The binder covers a surface of a bacterial protein encoded in hypervariable junctions of pilus gene clusters. This surface runs from a set of β-strands with exposed nonpolar and polar side chains, across a short loop, to a helical face rich in glutamate.

Target sequence: MKPKTQQQMMSREPLEYYLSLAYSVTLDPDPEGGYVAQIRDLPGCFTQGETLEETMANIQEARELWIETAYEMGDAIPLPNNAIEYSGKFLLRMPKSLHRDLAQKAELEAVSLNQYISSVLSRSIS

Starting sequence of the 80-residue minibinder: MSIEEKVRFFKKIAEKADNINIESVDELIEFLKTLRPGLSDIEIANYGRFAKETEMTPLELANFYRTIVRALVRRAKRAQ

Predicted structure:
Amino acid sequence: MKPKTQQQMMSREPLEYYLSLAYSVTLDPDPEGGYVAQIRDLPGCFTQGETLEETMANIQEARELWIETAYEMGDAIPLPNNAIEYSGKFLLRMPKSLHRDLAQKAELEAVSLNQYISSVLSRSIS
Amino acid sequence: MSIEEKVRFFKKIAEKADNINIESVDELIEFLKTLRPGLSDIEIANYGRFAKETEMTPLELANFYRTIVRALVRRAKRAQ
Repeated sequence: MKPKTQQQMMSREPLEYYLSLAYSVTLDPDPEGGYVAQIRDLPGCFTQGETLEETMANIQEARELWIETAYEMGDAIPLPNNAIEYSGKFLLRMPKSLHRDLAQKAELEAVSLNQYISSVLSRSIS
Repeated sequence: MSIEEKVRFFKKIAEKADNINIESVDELIEFLKTLRPGLSDIEIANYGRFAKETEMTPLELANFYRTIVRALVRRAKRAQ
């Protein structure tokens, strides 16, 4: 996983990689009607709409355009910090031997690989 | 204005927007007004209010404007 806060330089991943990332959306009702949405991890990625459905469609369009523009300009694209920290989903690459050892330990404890890894990580950061 | 003329117009503005320096919400509103009638006066006012209420930094304002202009290009292309 790349350091998110120090990532001012663009990664060499394809555009489709960044477009596939899950960014958290903040959505708020507007007191004057309608809704406002933003993606805090993408500075200035912001939209409005009259309904929730419209606003969600608009923020997804804004996300794509923000990312495409930054990619074309060679700007760093911030990784989804809150989505990684709060979604509980990320891609982990590891040596094959570690993968095997974790899978074997998870089976011995009758839990999924994800459950076993989560328990190990929880113990390590406490 | 024809669809092709709208696309060409907004593309030129999008290229300028990539290098634009917006330091305040008042400047954002001024630049958004150049996008009429692609944006209504109501939309421009709402965007200005949102930028002020969320205390957007100059970086956020510039990115916000760039995204708005590029959305107009995309929508003009869809209109065929």

All structures and binding effects described here are computed, and none is a laboratory measurement. Each round tests a mutation against the parent sequence, the best design up to that point, which changes only where stated.

## Round 1: Arg74Leu

Arg74, in binder helix 4, lies against target Glu61 and Leu65 and forms salt bridges with Glu64 and Glu68. With leucine in its place, predicted binding is greatly reduced. The variant cannot be placed reliably on the target, probably because a short, neutral side chain cannot pair with the glutamates.

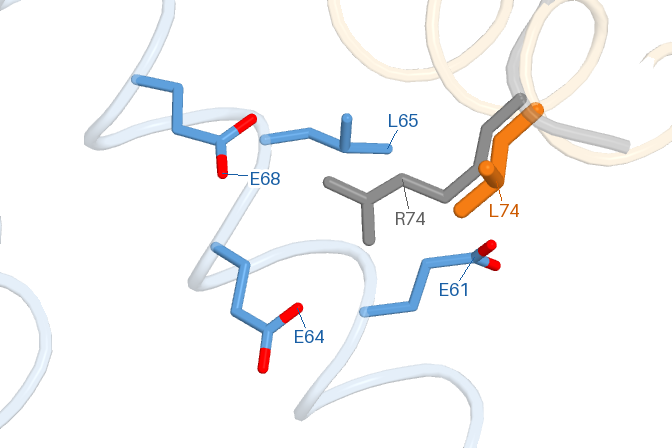
Arg74Leu, overlaid on the parent's pose, with the old side chain in gray, the new one in orange and target Glu61, Glu64, Leu65 and Glu68 in blue. Here and below, any dashes link polar atoms that lie close in one sampled model; the discussion ignores those that don't recur across predictions.

## Round 2: Phe64Ala

Phe64Ala removes a ring from binder helix 4 that rests on target Gly44 and Phe46. The modelled interface improves markedly, and the mutation is carried forward. Alanine touches the same residues, while binder Glu43 gains a hydrogen bond to target Gln48 and binder Phe50 reaches target Gln38. The smaller residue may let the binder settle closer to the strands.

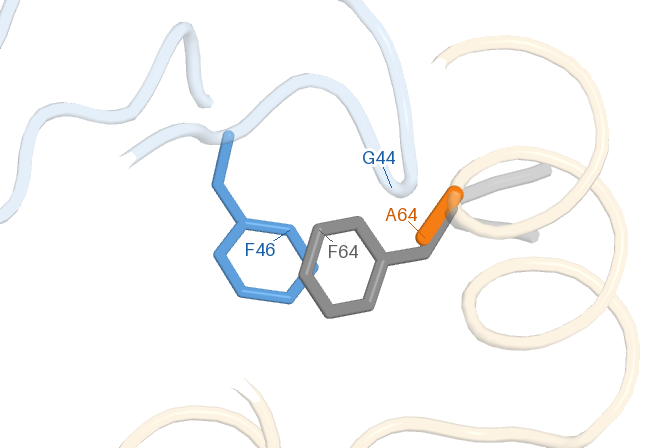
Phe64Ala beside target Gly44 and Phe46.

## Round 3: Arg78Leu

Near the end of helix 4, binder Arg78 forms a salt bridge with target Glu61. Substituting leucine leaves predicted binding essentially unchanged. Leucine makes no lasting contact with the target, which suggests that this peripheral bridge is dispensable.

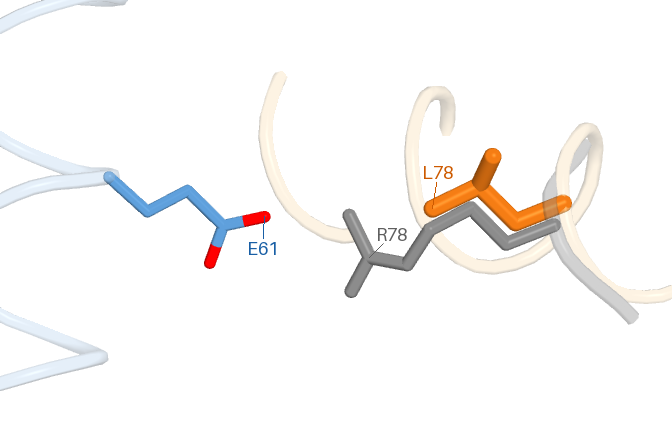
Arg78Leu with target Glu61.

## Round 4: Arg75Pro

Binder Arg75 also pairs with target Glu61 from helix 4. Proline here is predicted to weaken binding severely. Both this position and binder Arg78 lose their bridges to Glu61, although binder Arg74 trades its packing on that residue for a bridge. Proline lacks a backbone amide hydrogen and may distort the helix.

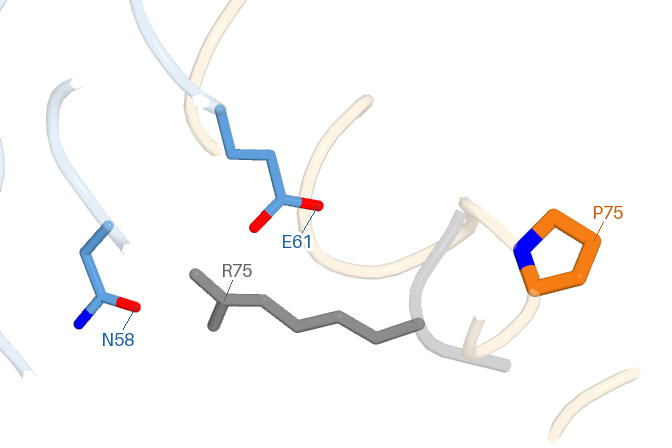
Arg75Pro with target Asn58 and Glu61.

## Round 5: Thr67Met

Thr67, midway along binder helix 4, sits against target Ala62. The methionine variant underperforms badly in silico. No dependable binding arrangement emerges, and a likely explanation is that the longer side chain has no room against the target helix.

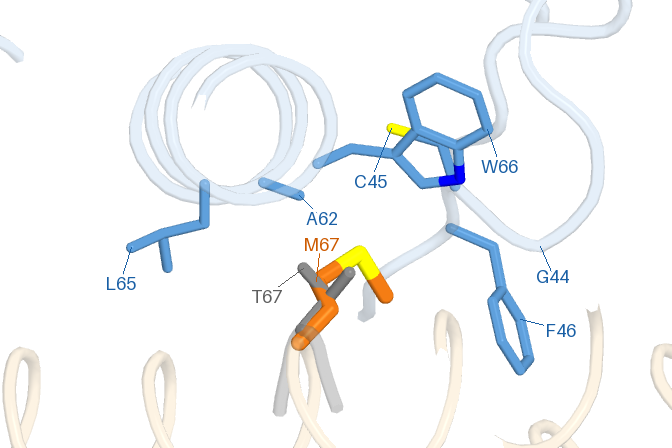
Thr67Met among target Gly44, Cys45, Phe46, Ala62, Leu65 and Trp66.

## Round 6: Asn63Thr

From helix 4, binder Asn63 hydrogen-bonds to the backbone of target Pro43 and touches target Trp66. Predicted binding is reduced when it becomes threonine. The tryptophan contact survives, but the hydrogen bond is lost with nothing to replace it, which may account for the decline.

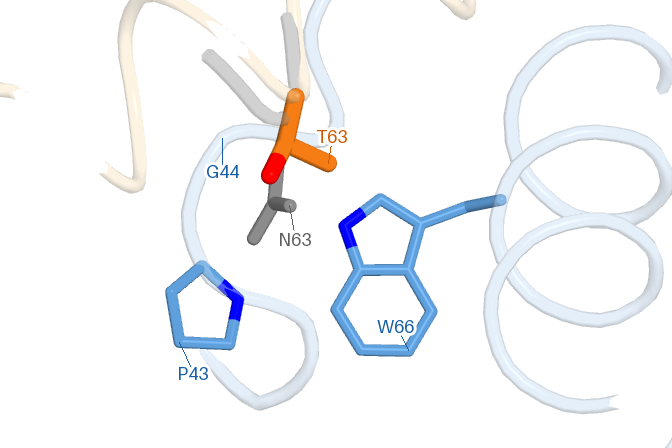
Asn63Thr near target Pro43, Gly44 and Trp66.

## Round 7: Asn46Arg

Asn46, in binder helix 3, rests against target Gln48 and hydrogen-bonds to it. Arginine at this position is predicted to strengthen binding greatly, and it joins the parent sequence. It retains both interactions, lies along target Asp30 and Val36, hydrogen-bonds to the Gly33 backbone and forms a salt bridge with Glu50. Its reach and positive charge appear well suited to this acidic part of the strands.

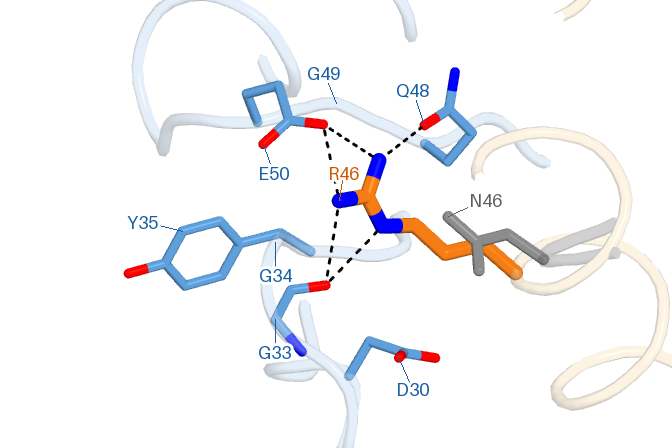
Asn46Arg with target Asp30, Gly33, Gln48, Glu50 and their neighbours.

## Round 8: Arg70Glu

Arg70, in binder helix 4, touches target Leu65 and Thr69, hydrogen-bonds to Thr69 and pairs with Glu72. Reversing its charge is predicted to be harmful. Glutamate keeps only the Leu65 contact, and binder Asp18 parts from target Met73. Lost polar bonds and repulsion from the acidic helix are plausible causes.

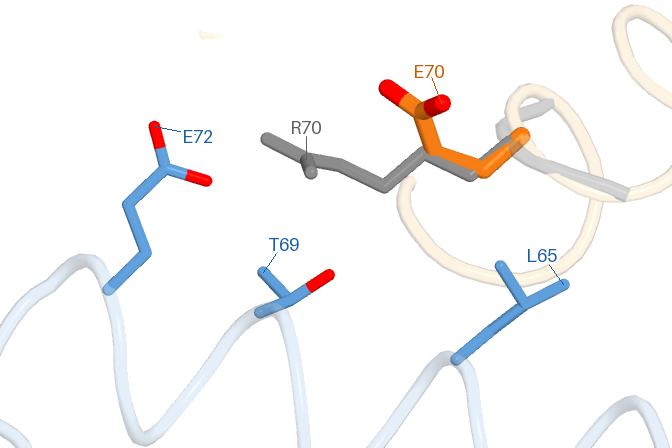
Arg70Glu with target Leu65, Thr69 and Glu72.

## Round 9: Ala51Asn

Ala51, in binder helix 3, only grazes target Phe46. On mutation to asparagine, the modelled interface deteriorates sharply. The new side chain presses on Phe46, while binder Asp18 and Glu60 lose contact with target Met73 and Gly44, respectively. A larger, polar group against the ring may push the binder out of position.

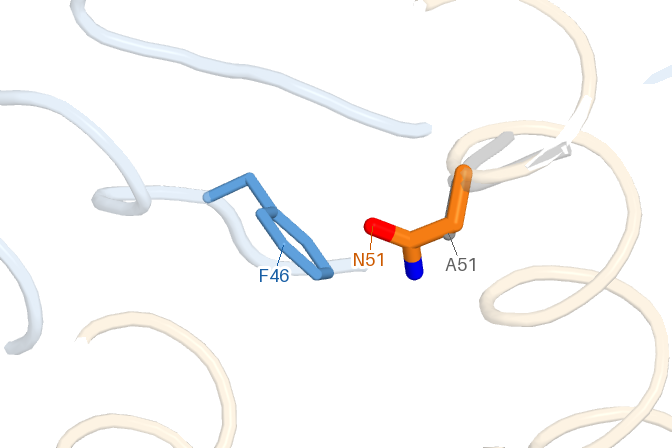
Ala51Asn beside target Phe46.

## Round 10: Asp18Lys

Asp18, in binder helix 1, contacts target Met73. The lysine variant outperforms the parent sequence in silico and replaces it. Lysine keeps that contact and adds a salt bridge to target Glu72. Binder Arg70 also gains a bridge to target Glu68, though it no longer packs against Thr69. A positive charge probably complements this helix better than a negative one.

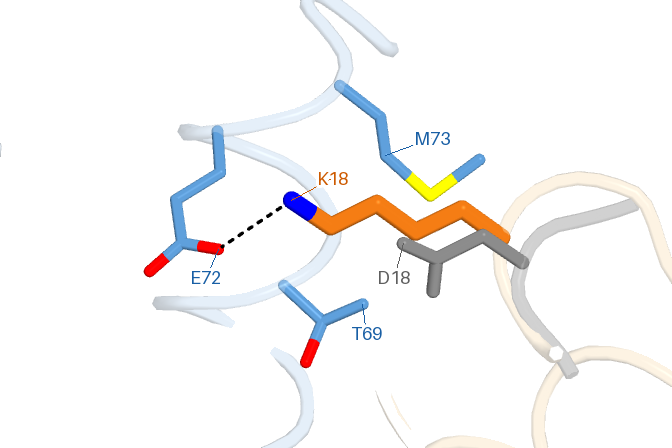
Asp18Lys near target Thr69, Glu72 and Met73.

## Round 11: Phe50Asp

The ring of Phe50, in binder helix 3, covers target Val36, Gln38 and Phe46. Exchanging it for aspartate is predicted to be very harmful. The binder's placement becomes uncertain, presumably because a small, charged group is costly to bury and cannot cover this largely nonpolar patch.

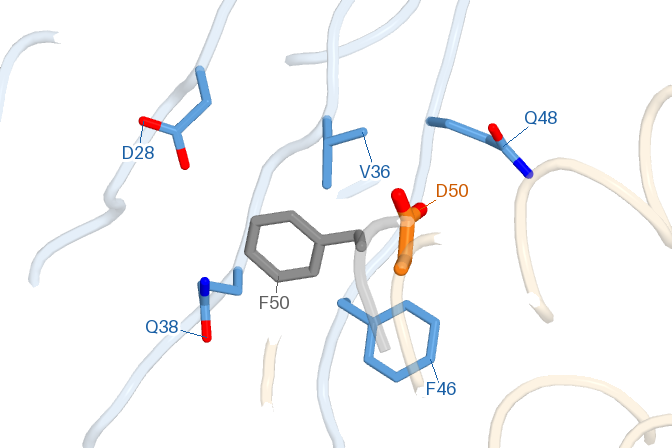
Phe50Asp with target Asp28, Val36, Gln38, Phe46 and Gln48.

## Round 12: Ala71Ser

Ala71, in binder helix 4, lies just within reach of target Glu61 and Leu65. Serine is predicted to be harmless, but offers no gain and is not retained. Its contacts are equally faint, so the added hydroxyl seems to fit without contributing.

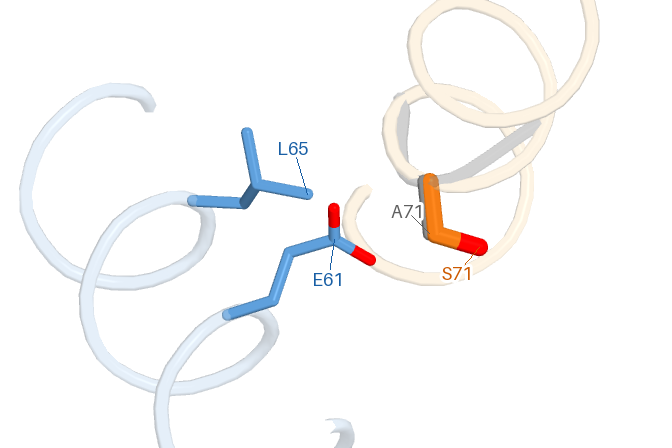
Ala71Ser near target Glu61 and Leu65.

## Round 13: Asn63Trp

Asn63Trp puts a large ring where the binder's asparagine bonds to the target Pro43 backbone and touches Trp66. Predicted binding is about the same, and asparagine stays. The tryptophan gives up the hydrogen bond but spreads over target Trp66, Thr69 and Ala70, while binder Arg66 loses its contact with Thr69. The wider packing may supply compensation that threonine lacks.

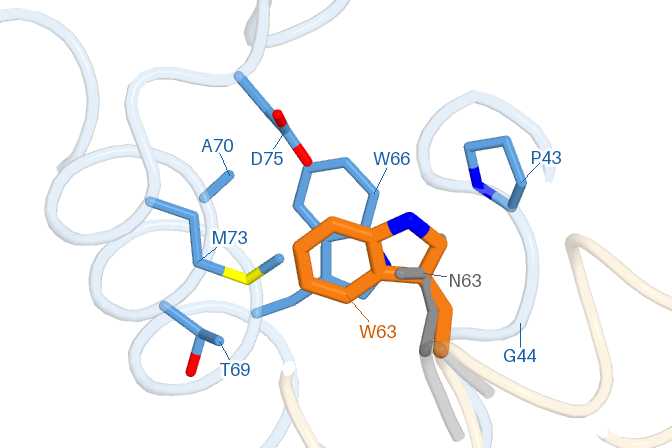
Asn63Trp with target Pro43, Trp66, Thr69, Ala70 and nearby residues.

## Round 14: Ser40Lys

Ser40 lies in a binder loop and has no persistent contact with the target. Lysine here is predicted to weaken binding. It makes no lasting contact either. Binder Arg49 gains a bridge to target Glu32, but binder Lys18, Arg46 and Arg70 lose their respective links to target Met73, the Gly49 backbone and Glu68. The effect seems indirect, and the contacts do not reveal its cause.

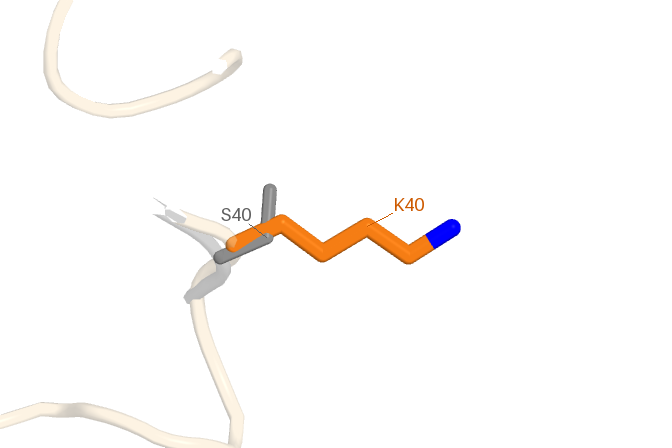
Ser40Lys, with no target residue near enough to be shown.

## Round 15: Phe50Tyr

Phe50Tyr adds a hydroxyl to the binder ring lying on target Val36, Gln38 and Phe46. The variant roughly matches the parent sequence in silico and is not adopted. Tyrosine preserves the packing and hydrogen-bonds to target Asp28 and Gln38. These bonds may only repay the cost of taking the polar groups out of water.

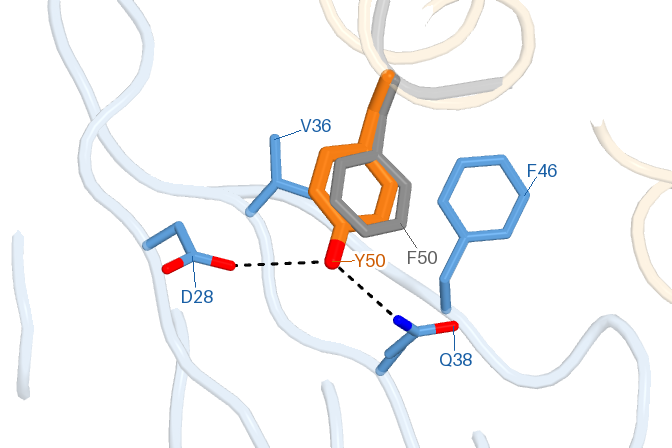
Phe50Tyr with target Asp28, Val36, Gln38 and Phe46.

## Round 16: Ile42Lys

Ile42, in binder helix 3, makes only glancing contact with target Glu50. With lysine there, predicted binding is effectively unchanged. A salt bridge to Glu50 does form, but may add little because binder Arg46 already engages that carboxylate.

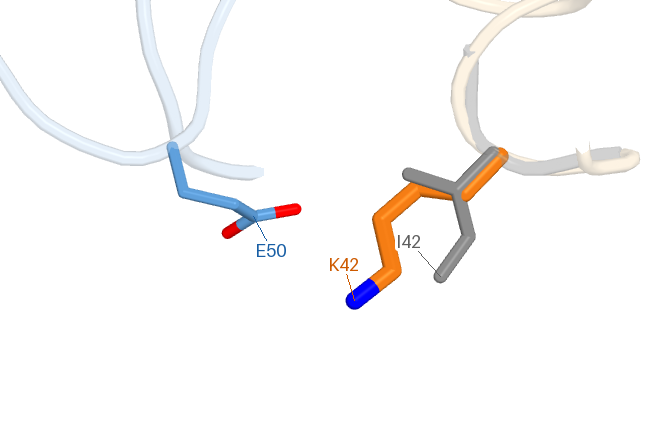
Ile42Lys beside target Glu50.

## Round 17: Tyr47Phe

Tyr47, in binder helix 3, lies along target Phe46, Thr47 and Gln48. Removing its hydroxyl is predicted to be neither helpful nor harmful. Phenylalanine covers the same residues, although binder Arg46 loses its hydrogen bond to the target Gly49 backbone. The ring appears to do most of the work here.

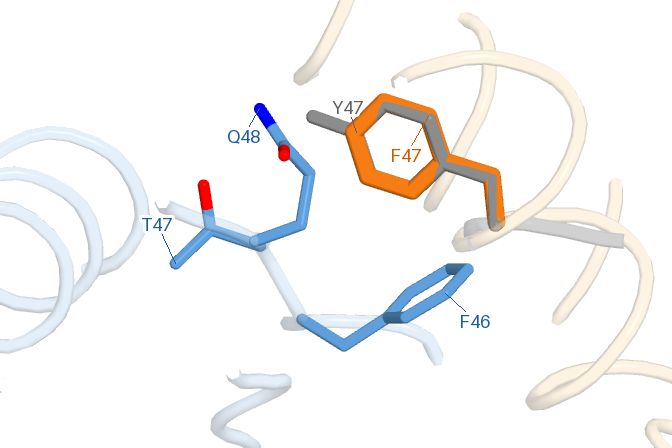
Tyr47Phe with target Phe46, Thr47 and Gln48.

## Round 18: Arg70His

Binder Arg70 now bridges to target Glu68 and Glu72, hydrogen-bonds to Thr69 and touches Leu65. The modelled interface deteriorates greatly with histidine. The ring rests on Leu65 and Thr69 without the polar bonds, and binder Lys18 leaves target Met73, although binder Arg75 picks up a bridge to target Glu61. Being shorter and mostly neutral, histidine probably cannot span the two glutamates.

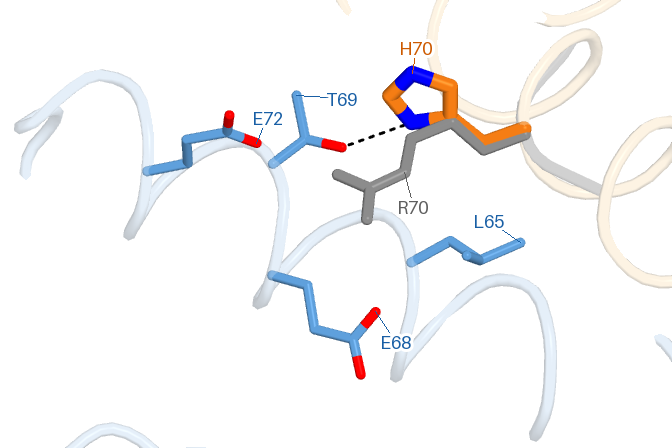
Arg70His with target Leu65, Glu68, Thr69 and Glu72.

## The resulting design

The best design carries Phe64Ala, Asn46Arg and Asp18Lys. It far outperforms the starting sequence in silico, and its interface is modelled with confidence.

Final sequence: MSIEEKVRFFKKIAEKAKNINIESVDELIEFLKTLRPGLSDIEIARYGRFAKETEMTPLELANAYRTIVRALVRRAKRAQ

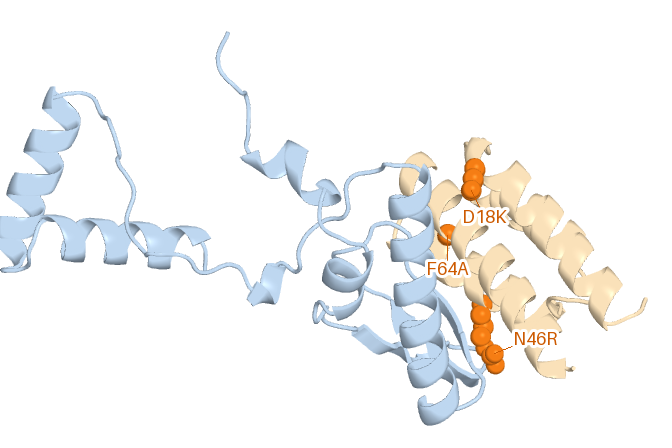
The whole final complex, with the target in pale blue, the binder in pale orange and the side chains introduced by Asp18Lys, Asn46Arg and Phe64Ala as orange spheres.

## What the target wants from a binder

The predictions favor long, positive side chains facing the target's acidic regions. Binder Arg70 and Arg74, supported by Lys18, engage Glu64, Glu68 and Glu72 on the target helix, while binder Arg46 reaches Gln48, Glu50 and nearby backbone groups on the strand side. Not every salt bridge counts, since removing one at binder position 78 or adding one at 42 makes little computed difference.

Over the strands, the models favor an aromatic ring at binder position 50, and phenylalanine and tyrosine serve about equally both there and at 47. Nearby positions do best when small: alanine at 51 and 64, against target Phe46, and threonine at 67, against target Ala62. Binder position 63 accepts either asparagine's hydrogen bond or tryptophan's broad packing, but fares worse with threonine.

The changes to avoid in the binder, by these predictions, are added bulk at 51, 64 or 67, a negative charge at 18, 50 or 70, loss of arginine at 70 or 74, proline within helix 4, and lysine at loop position 40.